# Fitting a minibinder to HicA

The binder covers a patch of the HicA protein where hydrophobic side chains lie beside charged groups and exposed backbone, much of it near the target's C-terminus.

Target sequence: MNHSHRKVLHSLFAHPIPTNLHLHEVESVLRELGAEIGHSGHGRFTATLAGHHVSLHGGDHGLTRDEVAQVRKALEAAGIAPADFPA

Starting binder, 70 residues: MNVNEFIREHPEAIREFRREVRREARRRGGSSKVTLEEMLEGKRLFRRYGVTITLEDAKEIAEIILRELQ

The predicted pose of the binder on its target:
Amino acid sequence: MNHSHRKVLHSLFAHPIPTNLHLHEVESVLRELGAEIGHSGHGRFTATLAGHHVSLHGGDHGLTRDEVAQVRKALEAAGIAPADFPA
Amino acid sequence: MNVNEFIREHPEAIREFRREVRREARRRGGSSKVTLEEMLEGKRLFRRYGVTITLEDAKEIAEIILRELQ
């Protein structure tokens, strides 16, 4: 996993929850982790990571706090933590 | 971490992880690439032996095992 992906991964677990993460940044991290990626015809981004499902609405202003929490929950459920990829 | 030293210090965990890596490699037709599933399995396995490792550590250990199979 490269430096850019590690920064995004650590940001997903940051406190307070960041508001400047963009969908394409998160998508890139999820692809690197082996997630199956889909895009619905209703503008939704979907991903399945080790059997854990994520559904997001991409927007110009980046992911909402609730969306970041959803991604964090999926990563935690898969057993992935920021400490697994030290900065 | 010094992965080779770590391997020598945890023989039971390594023996079990080697078995799992070998089984998966045979299933995949001998692929040399470590998957996320193998890294997660390694992390869970070592935890059962009371040892915490990172996914990057599990990857390095699995790569050593795969090279031993050459």

All structures and outcomes here come from computation, not from experiment. Each design mutates the template, meaning the best binder so far. Target residues are always identified as such; all others belong to the binder.

## 1. T54N

Is T54N a gain or a loss for binding?

Prediction: Seemingly a gain. This loop residue rests against target Asp84 as either threonine or asparagine, so its contacts do not explain the improvement. Asn54 joins the template.

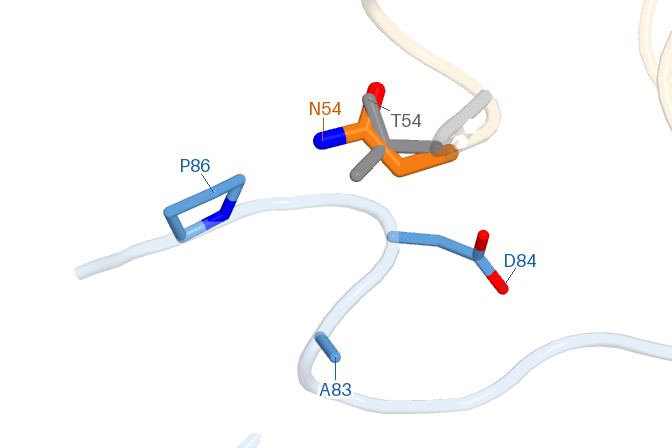
T54N beside target Ala83, Asp84 and Pro86, with the old side chain gray, the new one orange and target residues blue. Each close-up shows one of several predicted models, with close polar atoms joined by dashes; the discussion ignores those that don't recur across predictions.

## 2. K43H

If we make K43H, do we lose affinity?

Prediction: Yes, it falls sharply. In helix 3, Lys43 forms a salt bridge with target Asp84 and a hydrogen bond to the backbone of target Gly79. Histidine, shorter and mostly neutral, probably cannot do both, and the variant cannot be placed reliably.

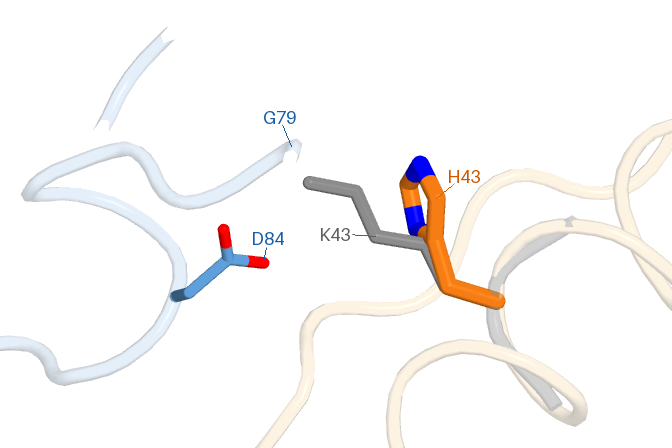
K43H, overlaid on the template's pose, near target Gly79 and Asp84.

## 3. K43N

How does binding shift, if at all, with K43N?

Prediction: It shifts far downward. No dependable complex emerges. Asparagine can form hydrogen bonds, so the loss suggests that lysine's charge or reach matters.

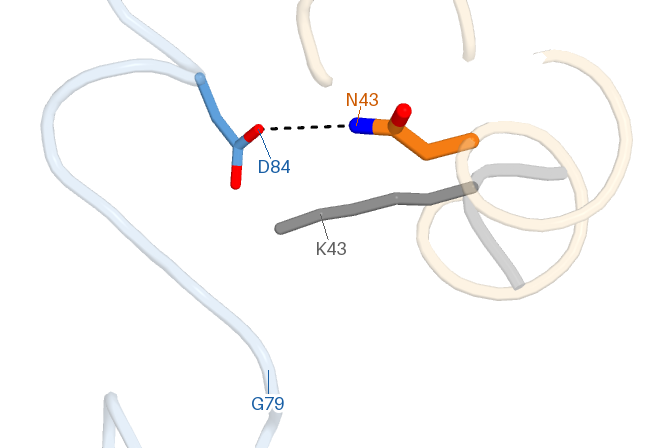
K43N near target Gly79 and Asp84.

## 4. E56G

Would you call E56G a gain or a loss?

Prediction: Seemingly a large loss. Glu56, in helix 4, pairs with target Arg6, touches target Phe85 and shares a backbone hydrogen bond with target Asp84. Glycine leaves the docking uncertain, perhaps because this template depends on those side-chain contacts.

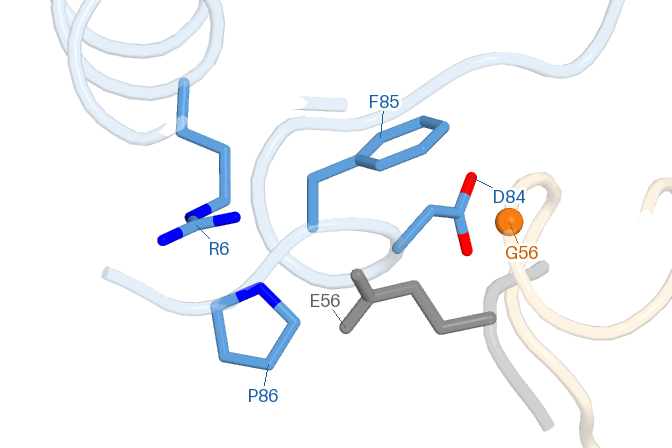
E56G near target Arg6, Asp84 and Phe85.

## 5. E37I/K43L/I53L

Does E37I/K43L/I53L cost affinity?

Prediction: Yes, a great deal. Glu37 and Ile53 only graze the target, whereas Lys43 supplies a salt bridge that leucine cannot. That is a plausible cause, but the mutations come together and the complex is unresolved.

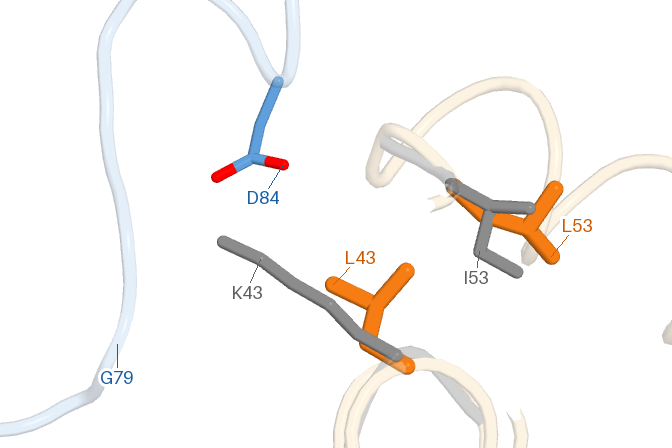
K43L/I53L, overlaid on the template's pose, near target Gly79 and Asp84.

## 6. E56F

Which way does binding move with E56F?

Prediction: Steeply downward. Phenylalanine cannot pair with the charge of target Arg6, and its ring may crowd target Phe85, though the binder's placement is too uncertain to tell.

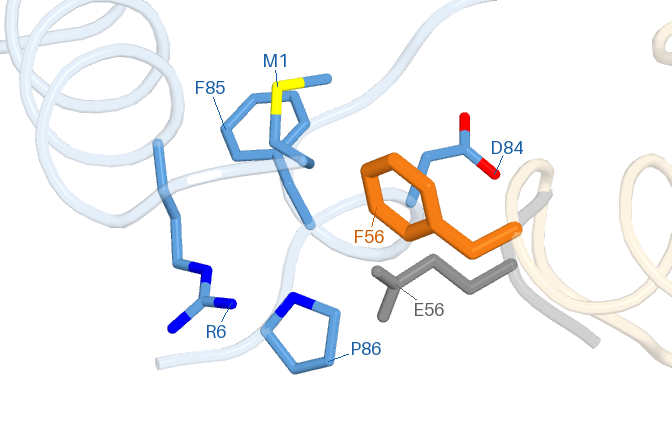
E56F near target Arg6, Asp84 and Phe85.

## 7. L36D/K43E/N54D

Is L36D/K43E/N54D a gain or a loss?

Prediction: Seemingly a heavy loss. Leu36, in helix 3, lies against target Leu49 and Ile80, a poor setting for a charge. The other new acids would sit near target Asp84 and may repel it. No trustworthy structure separates these effects.

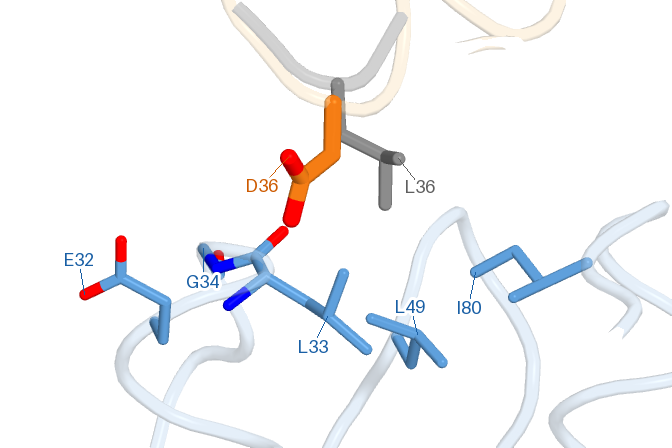
L36D, overlaid on the template's pose, near target Leu33, Leu49 and Ile80.

## 8. L40H/K59E

If we make L40H/K59E, does affinity drop?

Prediction: Yes, it falls. Leu40, in helix 3, touches target Gly79, while Lys59, in helix 4, has no lasting partner. The variant's docking is unclear, and neither mutation can be singled out.

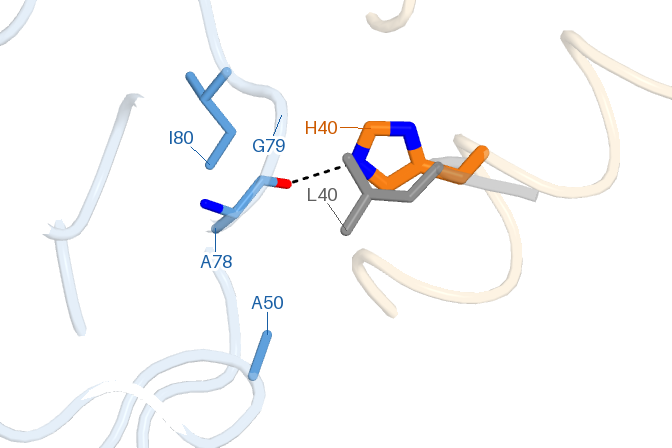
L40H near target Ala78, Gly79 and Ile80.

## 9. E24D/E56G/K59E

How does binding respond to E24D/E56G/K59E?

Prediction: It shifts far upward. Gly56 gives up target Arg6 and Phe85 but keeps the backbone bond to target Asp84. Glu59 touches target Met1 and hydrogen-bonds to its backbone, despite the like charge of target Glu32 nearby. Position 24, in helix 2, stays off the interface.

Elsewhere, Lys33 gains a salt bridge and a hydrogen bond with target Glu32, and Met39 meets target Phe85. Leu40 loosens from target Gly79, and Lys43 loses its hydrogen bond there. E56G and K59E each appeared in a losing design, so the combination may let the binder settle differently. All three mutations enter the template.

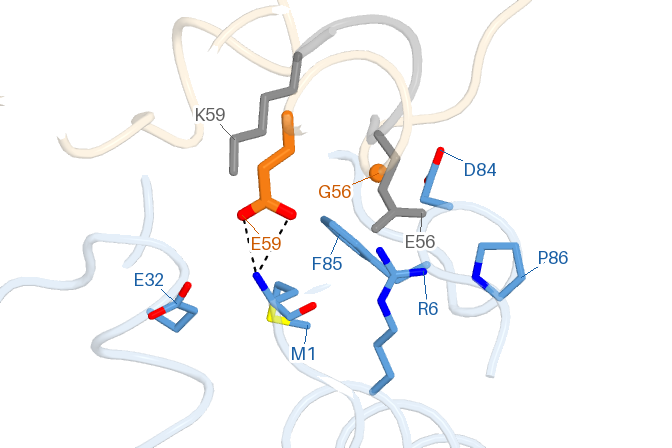
E56G/K59E near target Met1, Arg6, Glu32 and Asp84.

## 10. K33M/L40A/E59K

Is K33M/L40A/E59K a gain or a loss, in your view?

Prediction: Seemingly a large loss. Met33 loses the bonds to target Glu32 and merely brushes target Arg31, Ala40 makes no lasting contact, and Met39 leaves target Phe85. Lys59 trades target Met1 for a salt bridge with target Glu32, which apparently cannot compensate.

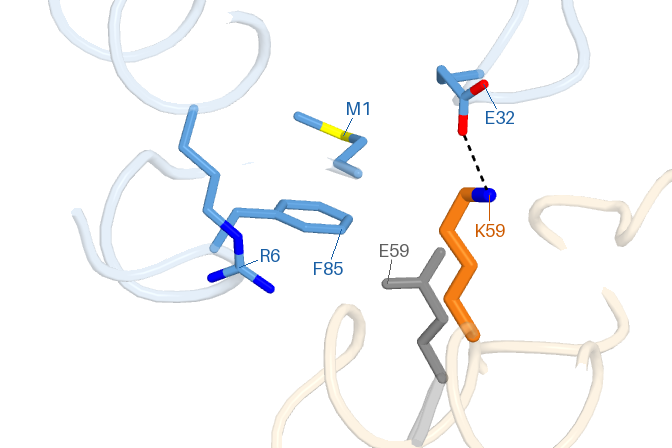
E59K near target Met1 and Glu32.

## 11. E59L

Do we lose affinity with E59L?

Prediction: Yes, it falls steeply. Leucine's side chain cannot hydrogen-bond to target Met1, and the binder finds no convincing placement. That bond seems to outweigh any repulsion from target Glu32.

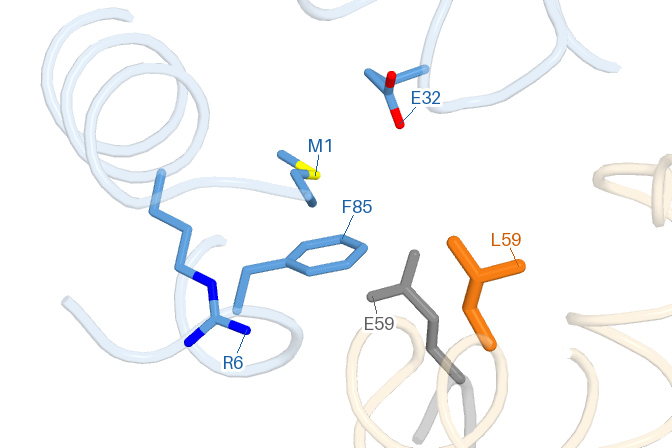
E59L near target Met1 and Glu32.

## 12. K33R

How does binding shift, if at all, with K33R?

Prediction: It shifts downward. At this loop position, arginine keeps the salt bridge with target Glu32 but loses lysine's close packing and its hydrogen bond to that residue's backbone. Charge alone appears insufficient.

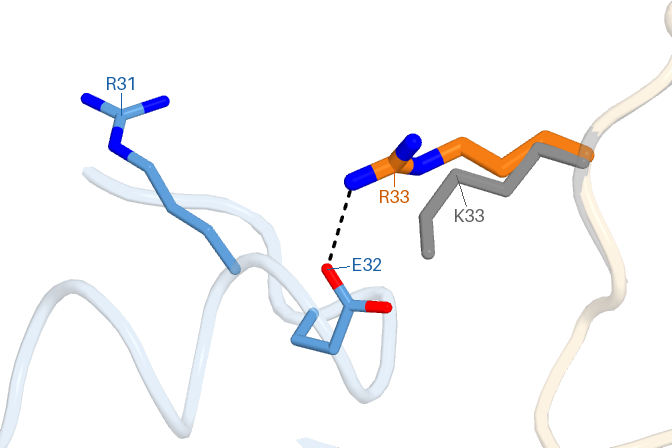
K33R near target Arg31 and Glu32.

## 13. L40H/E41A

Would you call L40H/E41A a gain or a loss?

Prediction: Seemingly a gain. Leu40 only skims target Ala78 and Gly79, whereas His40 hydrogen-bonds to the backbone of the former and rests on the latter. Position 41 has no stable contact either way. A polar ring plausibly suits this exposed backbone, though its effect is not isolated. Both mutations join the template.

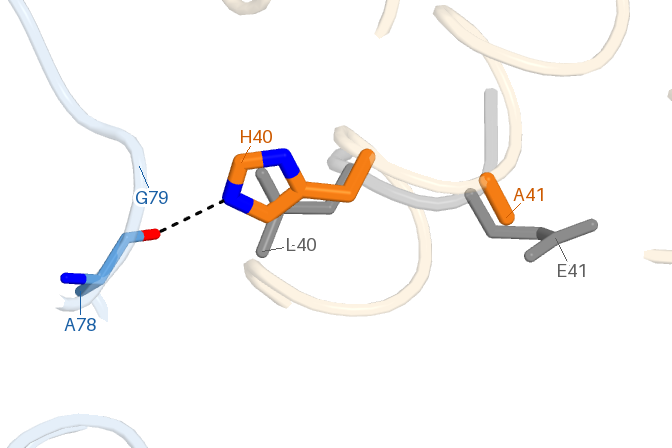
L40H/E41A near target Ala78 and Gly79.

## 14. M39I/N54Y/L55F

If we make M39I/N54Y/L55F, do we lose affinity?

Prediction: Yes, by a wide margin. Leu55, in helix 4, nestles among target Ile80, Asp84 and Phe85, with Met39 and Asn54 touching the same patch. Aromatic bulk or added branching may spoil this fit, but the new arrangement is uncertain.

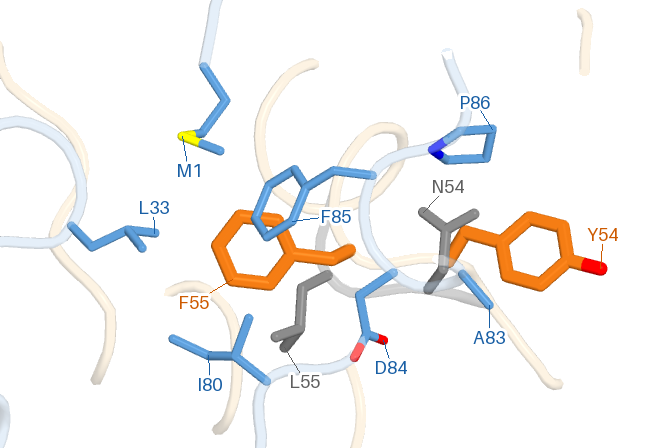
N54Y/L55F, overlaid on the template's pose, near target Ile80, Asp84 and Phe85.

## 15. V3I/K33S/H40A

Which way does V3I/K33S/H40A move binding?

Prediction: Far downward. Val3, in helix 1, has no regular target partner. Serine and alanine are probably too short to replace the bonds of Lys33 and His40 to target Glu32 and Ala78, and no reliable complex appears.

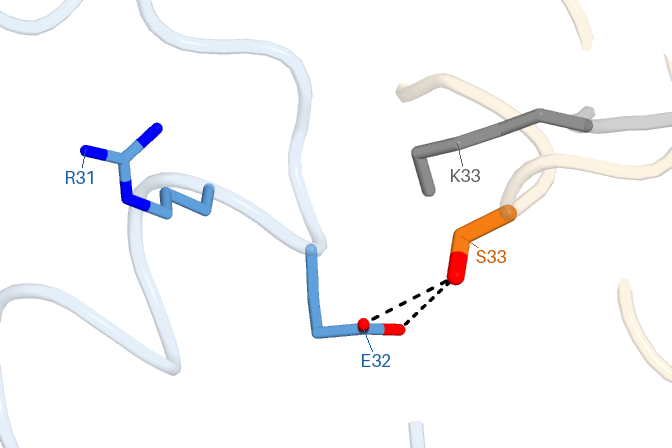
K33S near target Arg31 and Glu32.

## 16. E59N

Is E59N a gain or a loss for binding?

Prediction: Seemingly a large loss. The shorter, neutral asparagine loses target Met1. Met39 also parts from target Phe85, and Leu55 from target Ile80, suggesting that Glu59 helps seat the wider interface.

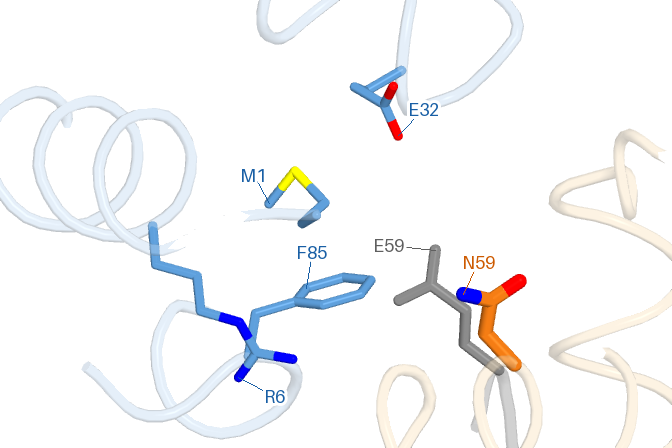
E59N near target Met1, Glu32 and Phe85.

## 17. N54S/L55D/E59L

Does N54S/L55D/E59L cost affinity?

Prediction: Yes, it drops sharply. Ser54 shortens a side chain touching target Asp84, Asp55 would bring charge against target Ile80 and Phe85, and E59L already fared badly alone. With the docking unresolved, each one's share is unknown.

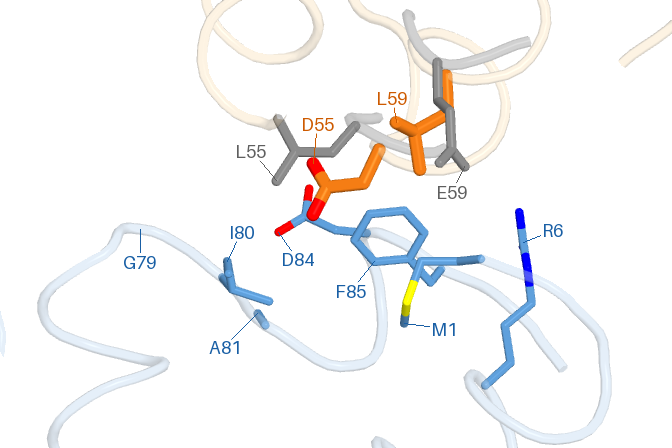
L55D/E59L, overlaid on the template's pose, near target Met1, Ile80 and Phe85.

## 18. L36F/N54Y/E59G

How does binding shift with L36F/N54Y/E59G?

Prediction: It shifts far downward. The rings may crowd target Ile80 and Asp84, and glycine removes the side chain that reaches target Met1. No credible placement is available to test either idea.

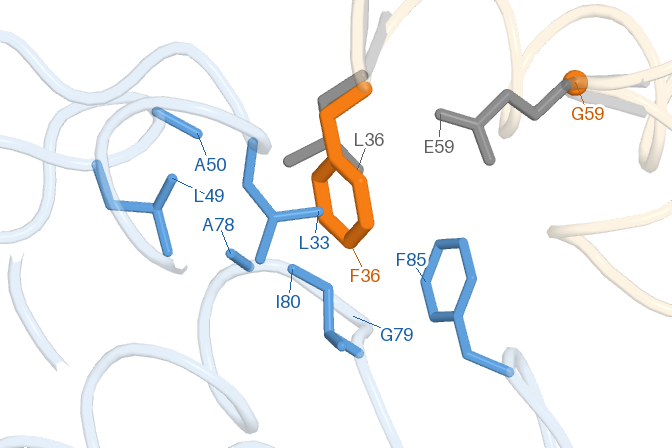
L36F/E59G, overlaid on the template's pose, near target Leu49, Ile80 and Phe85.

## What HicA wants from a binder

Design 13 is the best overall, predicted to bind far better than the start. It carries E24D/L40H/E41A/T54N/E56G/K59E.

Final sequence: MNVNEFIREHPEAIREFRREVRRDARRRGGSSKVTLEEMHAGKRLFRRYGVTINLGDAEEIAEIILRELQ

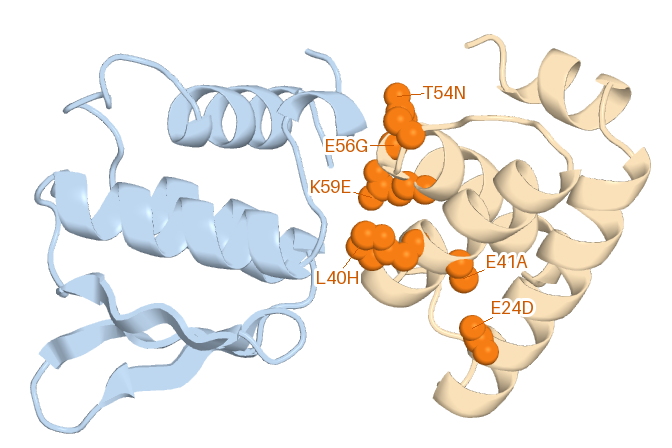
The final complex, with HicA pale blue, the binder pale orange and side chains that differ from the start as orange spheres.

The predictions favor a nonaromatic, hydrophobic center: Leu36, Met39 and Leu55 covering target Ile80 and Phe85. Target Asp84 is held by a salt bridge from Lys43, contact with Asn54 and backbone hydrogen bonds from Leu55 and Gly56. Around this center, they favor polar side chains that reach the target's backbone: Lys33 to target Glu32, His40 to target Ala78 and Glu59 to target Met1.

They disfavor replacing Lys43, or Lys33 and Glu59 once these are engaged. Acids and aromatics at 36, 54 and 55 also look unfavorable, although they appear only in combinations. Finally, Gly56, His40 and Glu59 each occur in both losing and winning designs, so the predictions support them only in the company of suitable residues elsewhere.